Editing a minibinder against an Rrf2 family transcriptional regulator

Target, an Rrf2 family transcriptional regulator (possibly one domain of it): MMKTDGRLARMLHVLVHMGLLGGRETSERIAQMLNTNPVVVRRTLGALRESGIVVSEGGRGGGWKLIRSLDQITVLDVQRALVEGQMLPAPLSKDHPNCPVERASNAVLERAHCLAEAALRTAYSETTLAQIAETAVATK

Starting binder: GPPLSEDEQLDAFLERFRAFARRYGAQHPEARPLVEEILAHIDGYFNAFLEFSMDNPQLPETQELYAALDAQDWDAFDAALEKVFRRFMEELMQ

Here is the predicted structure of the unmutated complex.
């Protein structure tokens, strides 16, 4: 079970919904979508605001607006807004840092995780939120 | 005075989360390495805690937590937070 999958999937759901409904949504509606509270929505969407994907509107309680159209946002853009650093960090051993065997096994793990992460970044960079919206409308 | 702003409510929430993490570590020596990790990376673990609450909307303690936040009733908030935090720690230690 991947914890980052839940956050990414939640934000993709919210952003695509916003785009399909005119590019705006209230904190109250987003909180209902996420099973949470409007105050928590401000935190949850904060990273997307800092990355220039959404802007908050109004003062009290606020709403949210897409700054970029869905065809200009990739899944990778959303992933990078939510998490800095590696998506698949290698589980390296630190028991004996000067051991040549430990270094060799860590190098194998790090290479494998680098390759997997590169593949994931490529897949995410090739999918726009507009493509997700298009798929969702087609399967209604 | 006036009610806390949303930013002030978030700050209060985070600080109470941090305080409960410290108390949990003091009361549960087996959890101390995890608590140290949580405190060292507090923003990431707070995000994980919020996600945990979103995964568990049917729990009475999750509902109580957010009702107390809406009311800015910090005594009720602390009572609910303790319950949700305990479940979160149990999940992390599994």
């Amino acid at each position: 079970m991947m914890k980052t999958d839940g956050r990414l999937a939640r934000m993709l759901h919210v952003l695509v919904h916003m785009g399909l409904l005119g590019g705006r949504e209230t904190s109250e509606r987003i909180a209902q979508m996420l099973n949470t509270n409007p105050v928590v929505v401000r935190r949850t969407l904060g990273a997307l605001r800092e990355s220039g994907i959404v802007v908050s509107e109004g003062g009290r309680g606020g709403g949210w607006k897409l700054i970029r159209s869905l065809d200009q946002i990739t899944v990778l853009d959303v992933q990078r807004a939510l998490v800095e650093g590696q998506m698949l960090p290698a589980p390296l051993s630190k028991d004996h840092p000067n051991c040549p065997v430990e270094r060799a096994s860590n190098a194998v793990l790090e290479r494998a995780h680098c390759l997997a992460e590169a593949a994931l970044r490529t897949a995410y960079s090739e999918t726009t939120l507009a493509q997700i919206a298009e798929t969702a409308v087609a399967t209604k | 005075g006036p009610p806390l702003s949303e930013d002030e409510q978030l700050d209060a929430f985070l600080e109470r989360f941090r305080a409960f993490a410290r108390r949990y570590g003091a009361q549960h020596p087996e959890a101390r390495p995890l608590v140290e990790e949580i405190l060292a990376h507090i923003d990431g673990y707070f995000n994980a805690f919020l996600e945990f609450s979103m995964d568990n909307p049917q729990l009475p303690e999750t509902q109580e937590l957010y009702a107390a936040l809406d009311a800015q009733d910090w005594d009720a908030f602390d009572a609910a937070l303790e319950k949700v935090f305990r479940r979160f720690m149990e999940e992390l230690m599994q």

All structures and changes in binding described here are computed predictions, not experimental observations.

What do E6N and E51Q do to the starting binder? Prediction: The design scores far below the start and has no reliable bound structure. Binder E6 only grazes target V39, R42 and G61, but E51 lies against target R7 and R10 and forms a salt bridge with R10. Both edits remove a negative charge near arginine, which may be costly when nothing replaces the attraction.

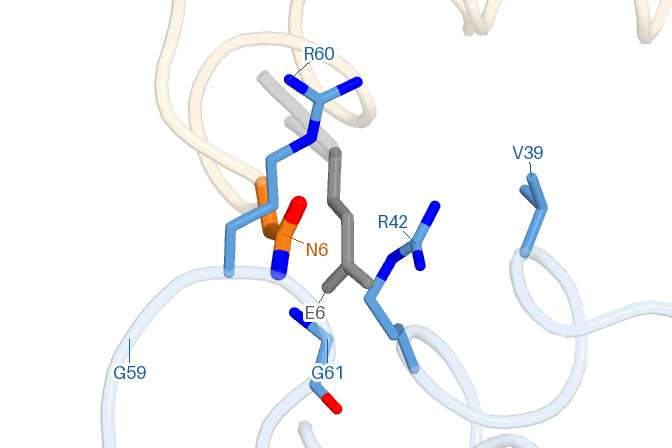
E6N near target V39, R42 and G61, with the old side chain in gray, the new one in orange and target residues in blue. Dashes in these pictures mark polar contacts in a single prediction; the text goes by what most predictions agree on, which may be fewer bonds.

How do E51Y and D55N, both in helix 3, compare with the start? Prediction: The effect is positive, and this design becomes the running best. Both salt bridges to target R10 go, although binder N55 hydrogen-bonds to it. Y51 spreads across target D5, R7 and T44, so its broad ring may repay the lost charge. Elsewhere, binder Y66 gains a hydrogen bond to target T36, while Y66 and L69 lose contact with target V40 and V39, respectively.

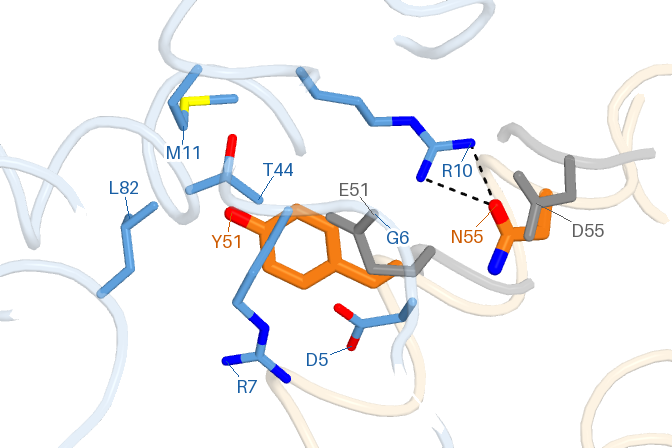
E51Y and D55N among target D5, R7, R10 and T44.

What happens with L10E and N47Q? Prediction: This is expected to be a much weaker binder than the running best, and its placement is uncertain. In helix 1, binder L10 rests against target V39, R42 and R43. Glutamate might seem to suit the arginines, but leucine probably supplies a nonpolar surface for the valine and the arginine stems. N47Q also lengthens a side chain that hydrogen-bonds to target R43.

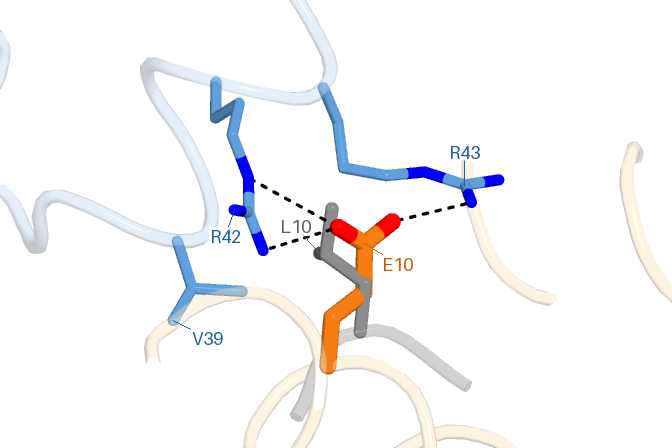
L10E beside target V39, R42 and R43.

What about Q27E, N55D and Y66F together? Prediction: The design scores far below the running best. Binder position 27 makes no lasting target contact before or after, and D55 restores the salt bridge to target R10. In helix 4, F66 stays against target T36 and N37 and reaches V40, but the hydrogen bond to T36 disappears. The missing hydroxyl is a plausible cause, though it is not tested alone.

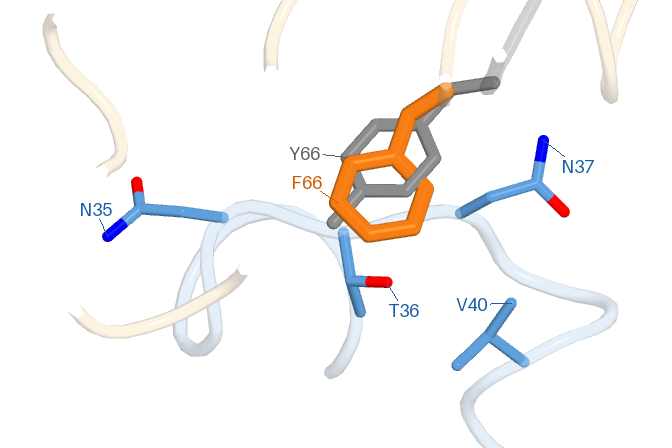
Y66F with target T36, N37 and V40.

And if G44R accompanies N55D and Y66F? Prediction: Again the effect is strongly negative. Binder position 44 has no persistent target contact as glycine or arginine, and D55 pairs with target R10. F66 touches target T36 and V40 but loses the hydrogen bonds to both T36 and N37, and binder L69 leaves N37 too. Suspicion falls on the two repeated edits, especially the one that removes bonds.

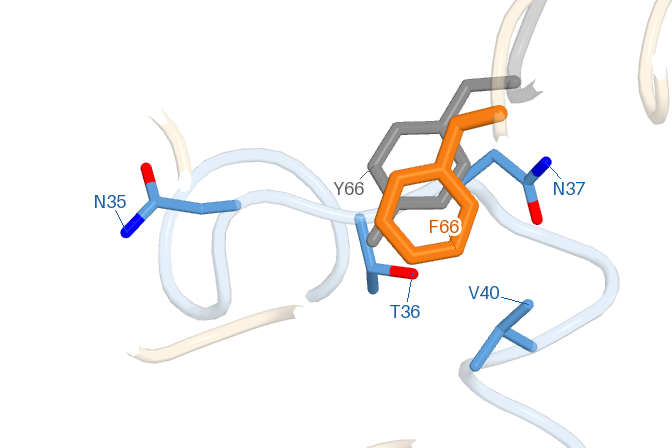
Y66F near target N35, T36, N37 and V40.

What follows from L50M, N55D and F88Y? Prediction: The design scores above the running best and replaces it, carrying all three edits forward. Binder M50 keeps leucine's contacts with target V40 and R43 and adds T44, perhaps because methionine is longer and more flexible. D55 regains its salt bridge to target R10, while position 88 stays clear of the target. Since N55D is acceptable here, Y66F looks the likelier problem in the previous two designs.

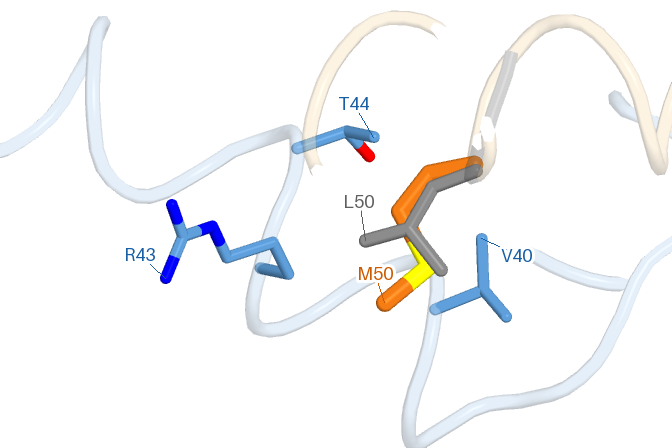
L50M against target V40, R43 and T44.

How does the binder respond to E6D, L10Y and F46Q? Prediction: Much weaker binding is expected, and no dependable complex emerges. In the running best, binder E6 touches target R42, L10 covers V39, R42 and R43, and F46 lies along R43. Tyrosine may be too bulky for leucine's place, and glutamine gives up an aromatic face against arginine. The individual costs cannot be separated.

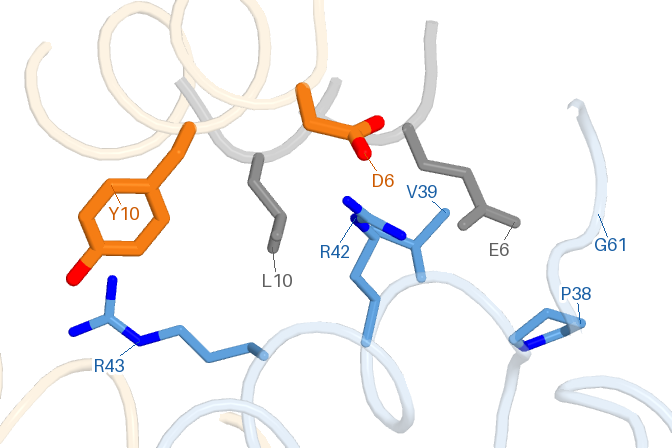
E6D and L10Y, overlaid on the running best's pose, with target V39, R42 and R43.

What is the result of E6T, D7E and A48F? Prediction: The effect is large and negative, with the binder's position unresolved. Binder E6 lies against target R42, and D7 forms a salt bridge with it. Removing one acid and lengthening the other could upset that arrangement. A48F also puts a large ring where alanine only brushes target D5 and R7, which might crowd them.

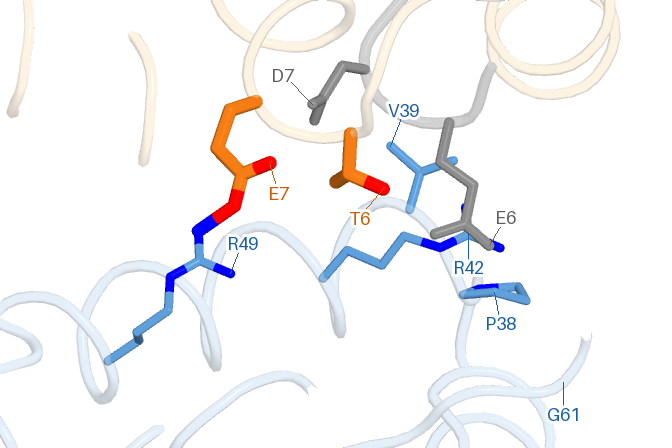
E6T and D7E near target P38, V39 and R42.

Where do P3V, N47D and P57A leave the design? Prediction: It is expected to be a stronger binder, and it becomes the running best with all three edits. Binder D47 turns asparagine's hydrogen bond to target R43 into a salt bridge, adding charge with almost no change in shape. That is the most evident explanation, though the loop edits may contribute: V3 now skims target R60, and A57 keeps proline's contact with target N35.

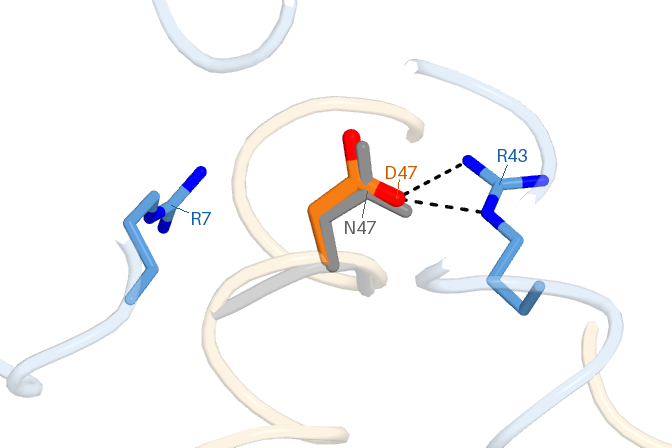
N47D beside target R7 and R43.

What do D47S, A48M and E91V bring? Prediction: The design falls far below the running best in score. Binder S47 offers target R43 only a hydrogen bond in place of the salt bridge. In helix 5, binder E91 pairs with target K3, a contact that valine loses entirely. M48 reaches target M2 and binder E6 gains a hydrogen bond to target S27, but these apparently cannot offset the lost charge pairs.

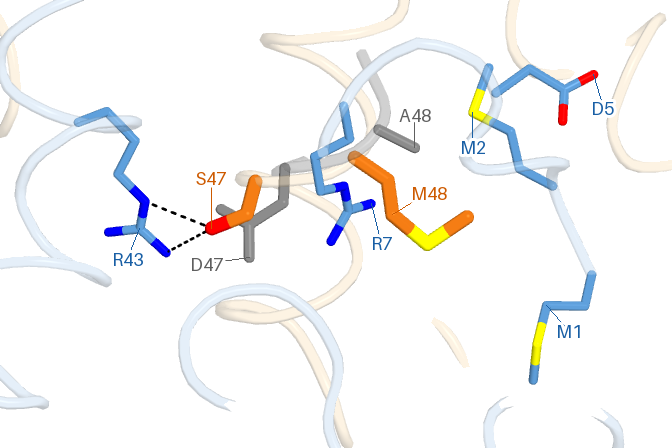
A48M and D47S with target M2, D5, R7 and R43.

How does the pair D7E and M54Q fare? Prediction: Its effect is strongly negative. Binder E7 keeps its charge yet loses the salt bridge to target R42, which binder E6 takes over. Q54 still meets target R10 and T36 but trades L34 for V40. Binder M50 also parts from target T44, and Y51 from R10. Aspartate's short reach and methionine's nonpolar surface may both help seat the binder.

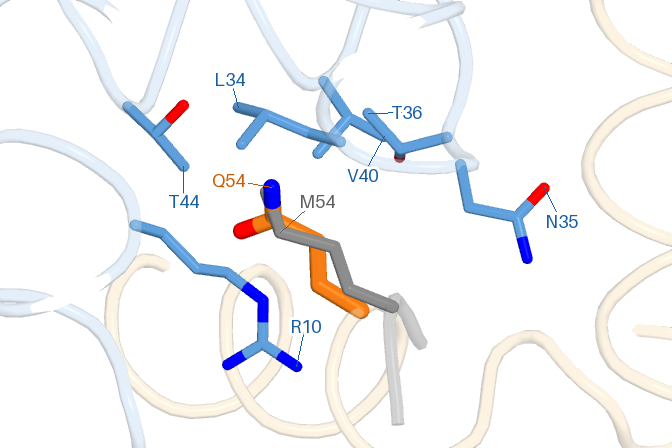
M54Q among target R10, L34, T36 and V40.

What if helix 3 receives F46R, D47E and D55S? Prediction: A far weaker binder is expected, with no trustworthy docked arrangement. F46R puts a positive charge where phenylalanine lies against target R43, inviting repulsion. D47E lengthens the acid paired with that same arginine, and D55S removes the charge paired with target R10. Any of these could contribute.

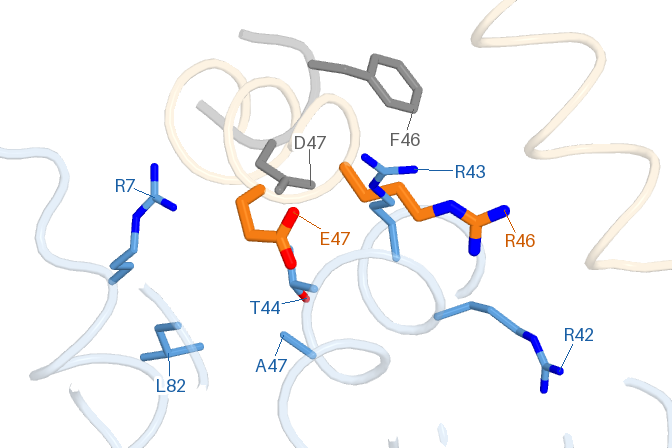
D47E and F46R, overlaid on the running best's pose, near target R7, R42 and R43.

What comes of combining L10A, M54Q and Y66F? Prediction: The design scores far below the running best, and how it would sit on the target is unclear. Alanine shrinks the side chain covering target V39, R42 and R43. Glutamine puts a polar group where methionine meets target L34, and phenylalanine lacks the hydroxyl for target T36. Weakening these separate patches together probably leaves too little support.

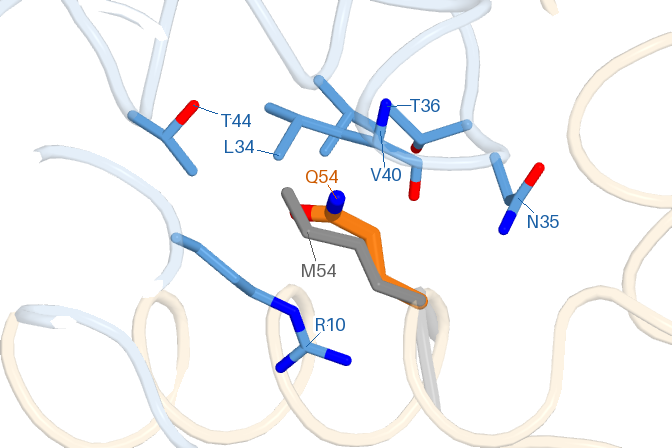
M54Q, overlaid on the running best's pose, with target R10, L34 and T36.

How do M50I, Y51E and D70S change things? Prediction: The effect is negative by a wide margin. Branched I50 keeps target R43 but loses V40 and T44. Binder E51 stays by target R7 and forms a salt bridge with R10, but gives up tyrosine's contacts with D5 and T44. S70 preserves the hydrogen bond to target N37. Binder D47 even gains a salt bridge to target R7, which suggests that extra charge pairs cannot replace close packing here.

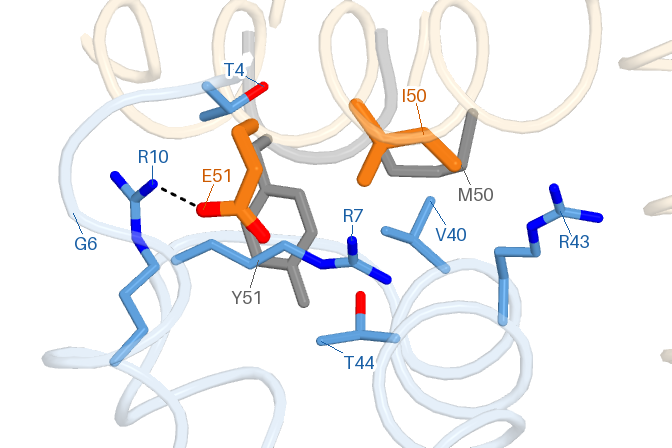
Y51E and M50I with target R7, R10, V40, R43 and T44.

What do E6D, A48S and E91D do? Prediction: The score is essentially unchanged, and the running best stays. Binder D6 still touches target R42, and S48, like alanine, only grazes target D5 and R7. D91 keeps the salt bridge to target K3 and makes a backbone hydrogen bond with it. These positions seem to tolerate modest changes that preserve charge.

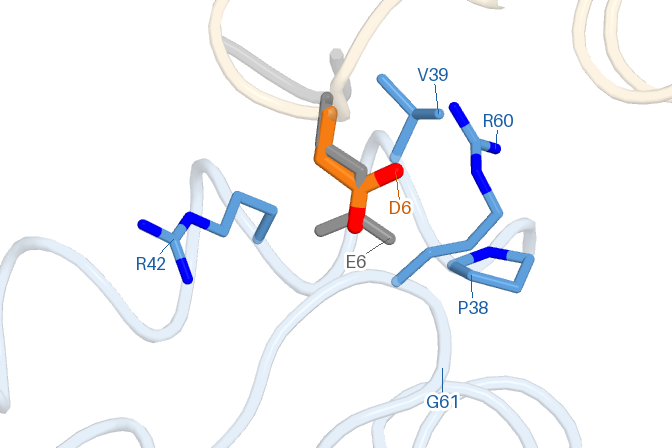
E6D near target V39, R42 and R60.

What happens when E6D comes with F46L and A57R? Prediction: This is expected to be a much weaker binder. Binder D6 gains a salt bridge to target R42, and L46 still touches R43, though without an aromatic ring. R57 keeps contact with target N35 but brings positive charge close to R10. Binder M50, Y51 and M54 lose target T44, R10 and L34, respectively. Because E6D is tolerated in the previous design, repulsion or the missing ring is the likelier cause.

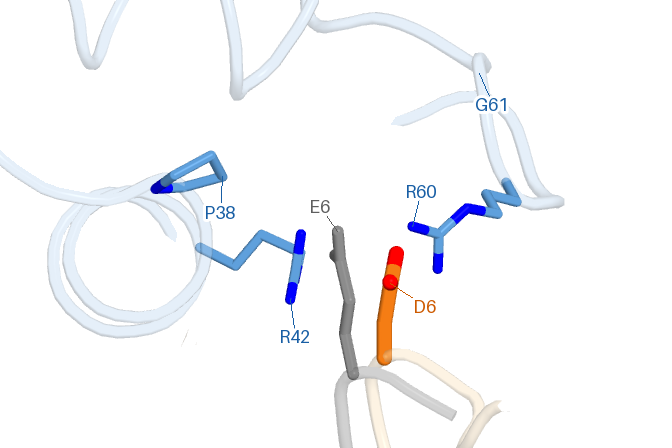
E6D beside target P38, R42, R60 and G61.

The best design overall carries P3V, N47D, L50M, E51Y, P57A and F88Y, with D55 restored. It scores far above the start, and its interface is predicted with confidence.

Final binder: GPVLSEDEQLDAFLERFRAFARRYGAQHPEARPLVEEILAHIDGYFDAFMYFSMDNAQLPETQELYAALDAQDWDAFDAALEKVFRRYMEELMQ

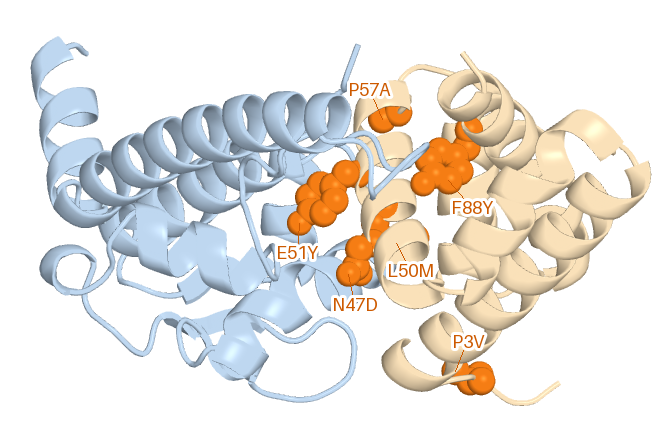
The final complex, with the target in pale blue, the binder in pale orange and side chains that differ from the start as orange spheres.

For this target, the predictions favor short acids facing its arginines: binder D7 at target R42, D43 and D47 at R43, and D55 at R10, although asparagine is workable at 55. Either acid appears suitable at binder position 6, beside target R42, and at 91, opposite target K3.

Between these charges, the predictions favor well-fitted nonpolar and aromatic side chains. Binder L10 and F46 lie against target R43, with L10 also covering V39 and R42. M50 reaches target V40 and T44, Y51 spans D5, R7, R10 and T44, and M54 meets L34. Along the target's T36 and N37 loop, binder Y66 and D70 supply hydrogen bonds, and tyrosine's hydroxyl seems worth keeping.

The predictions argue against placing positive charge near target R10 or R43, lengthening binder residues 7 or 47, putting a large side chain at 48, replacing L10, or swapping the packed side chains of helix 3 for polar ones. Every design combines edits, so each preference for a single position remains an inference.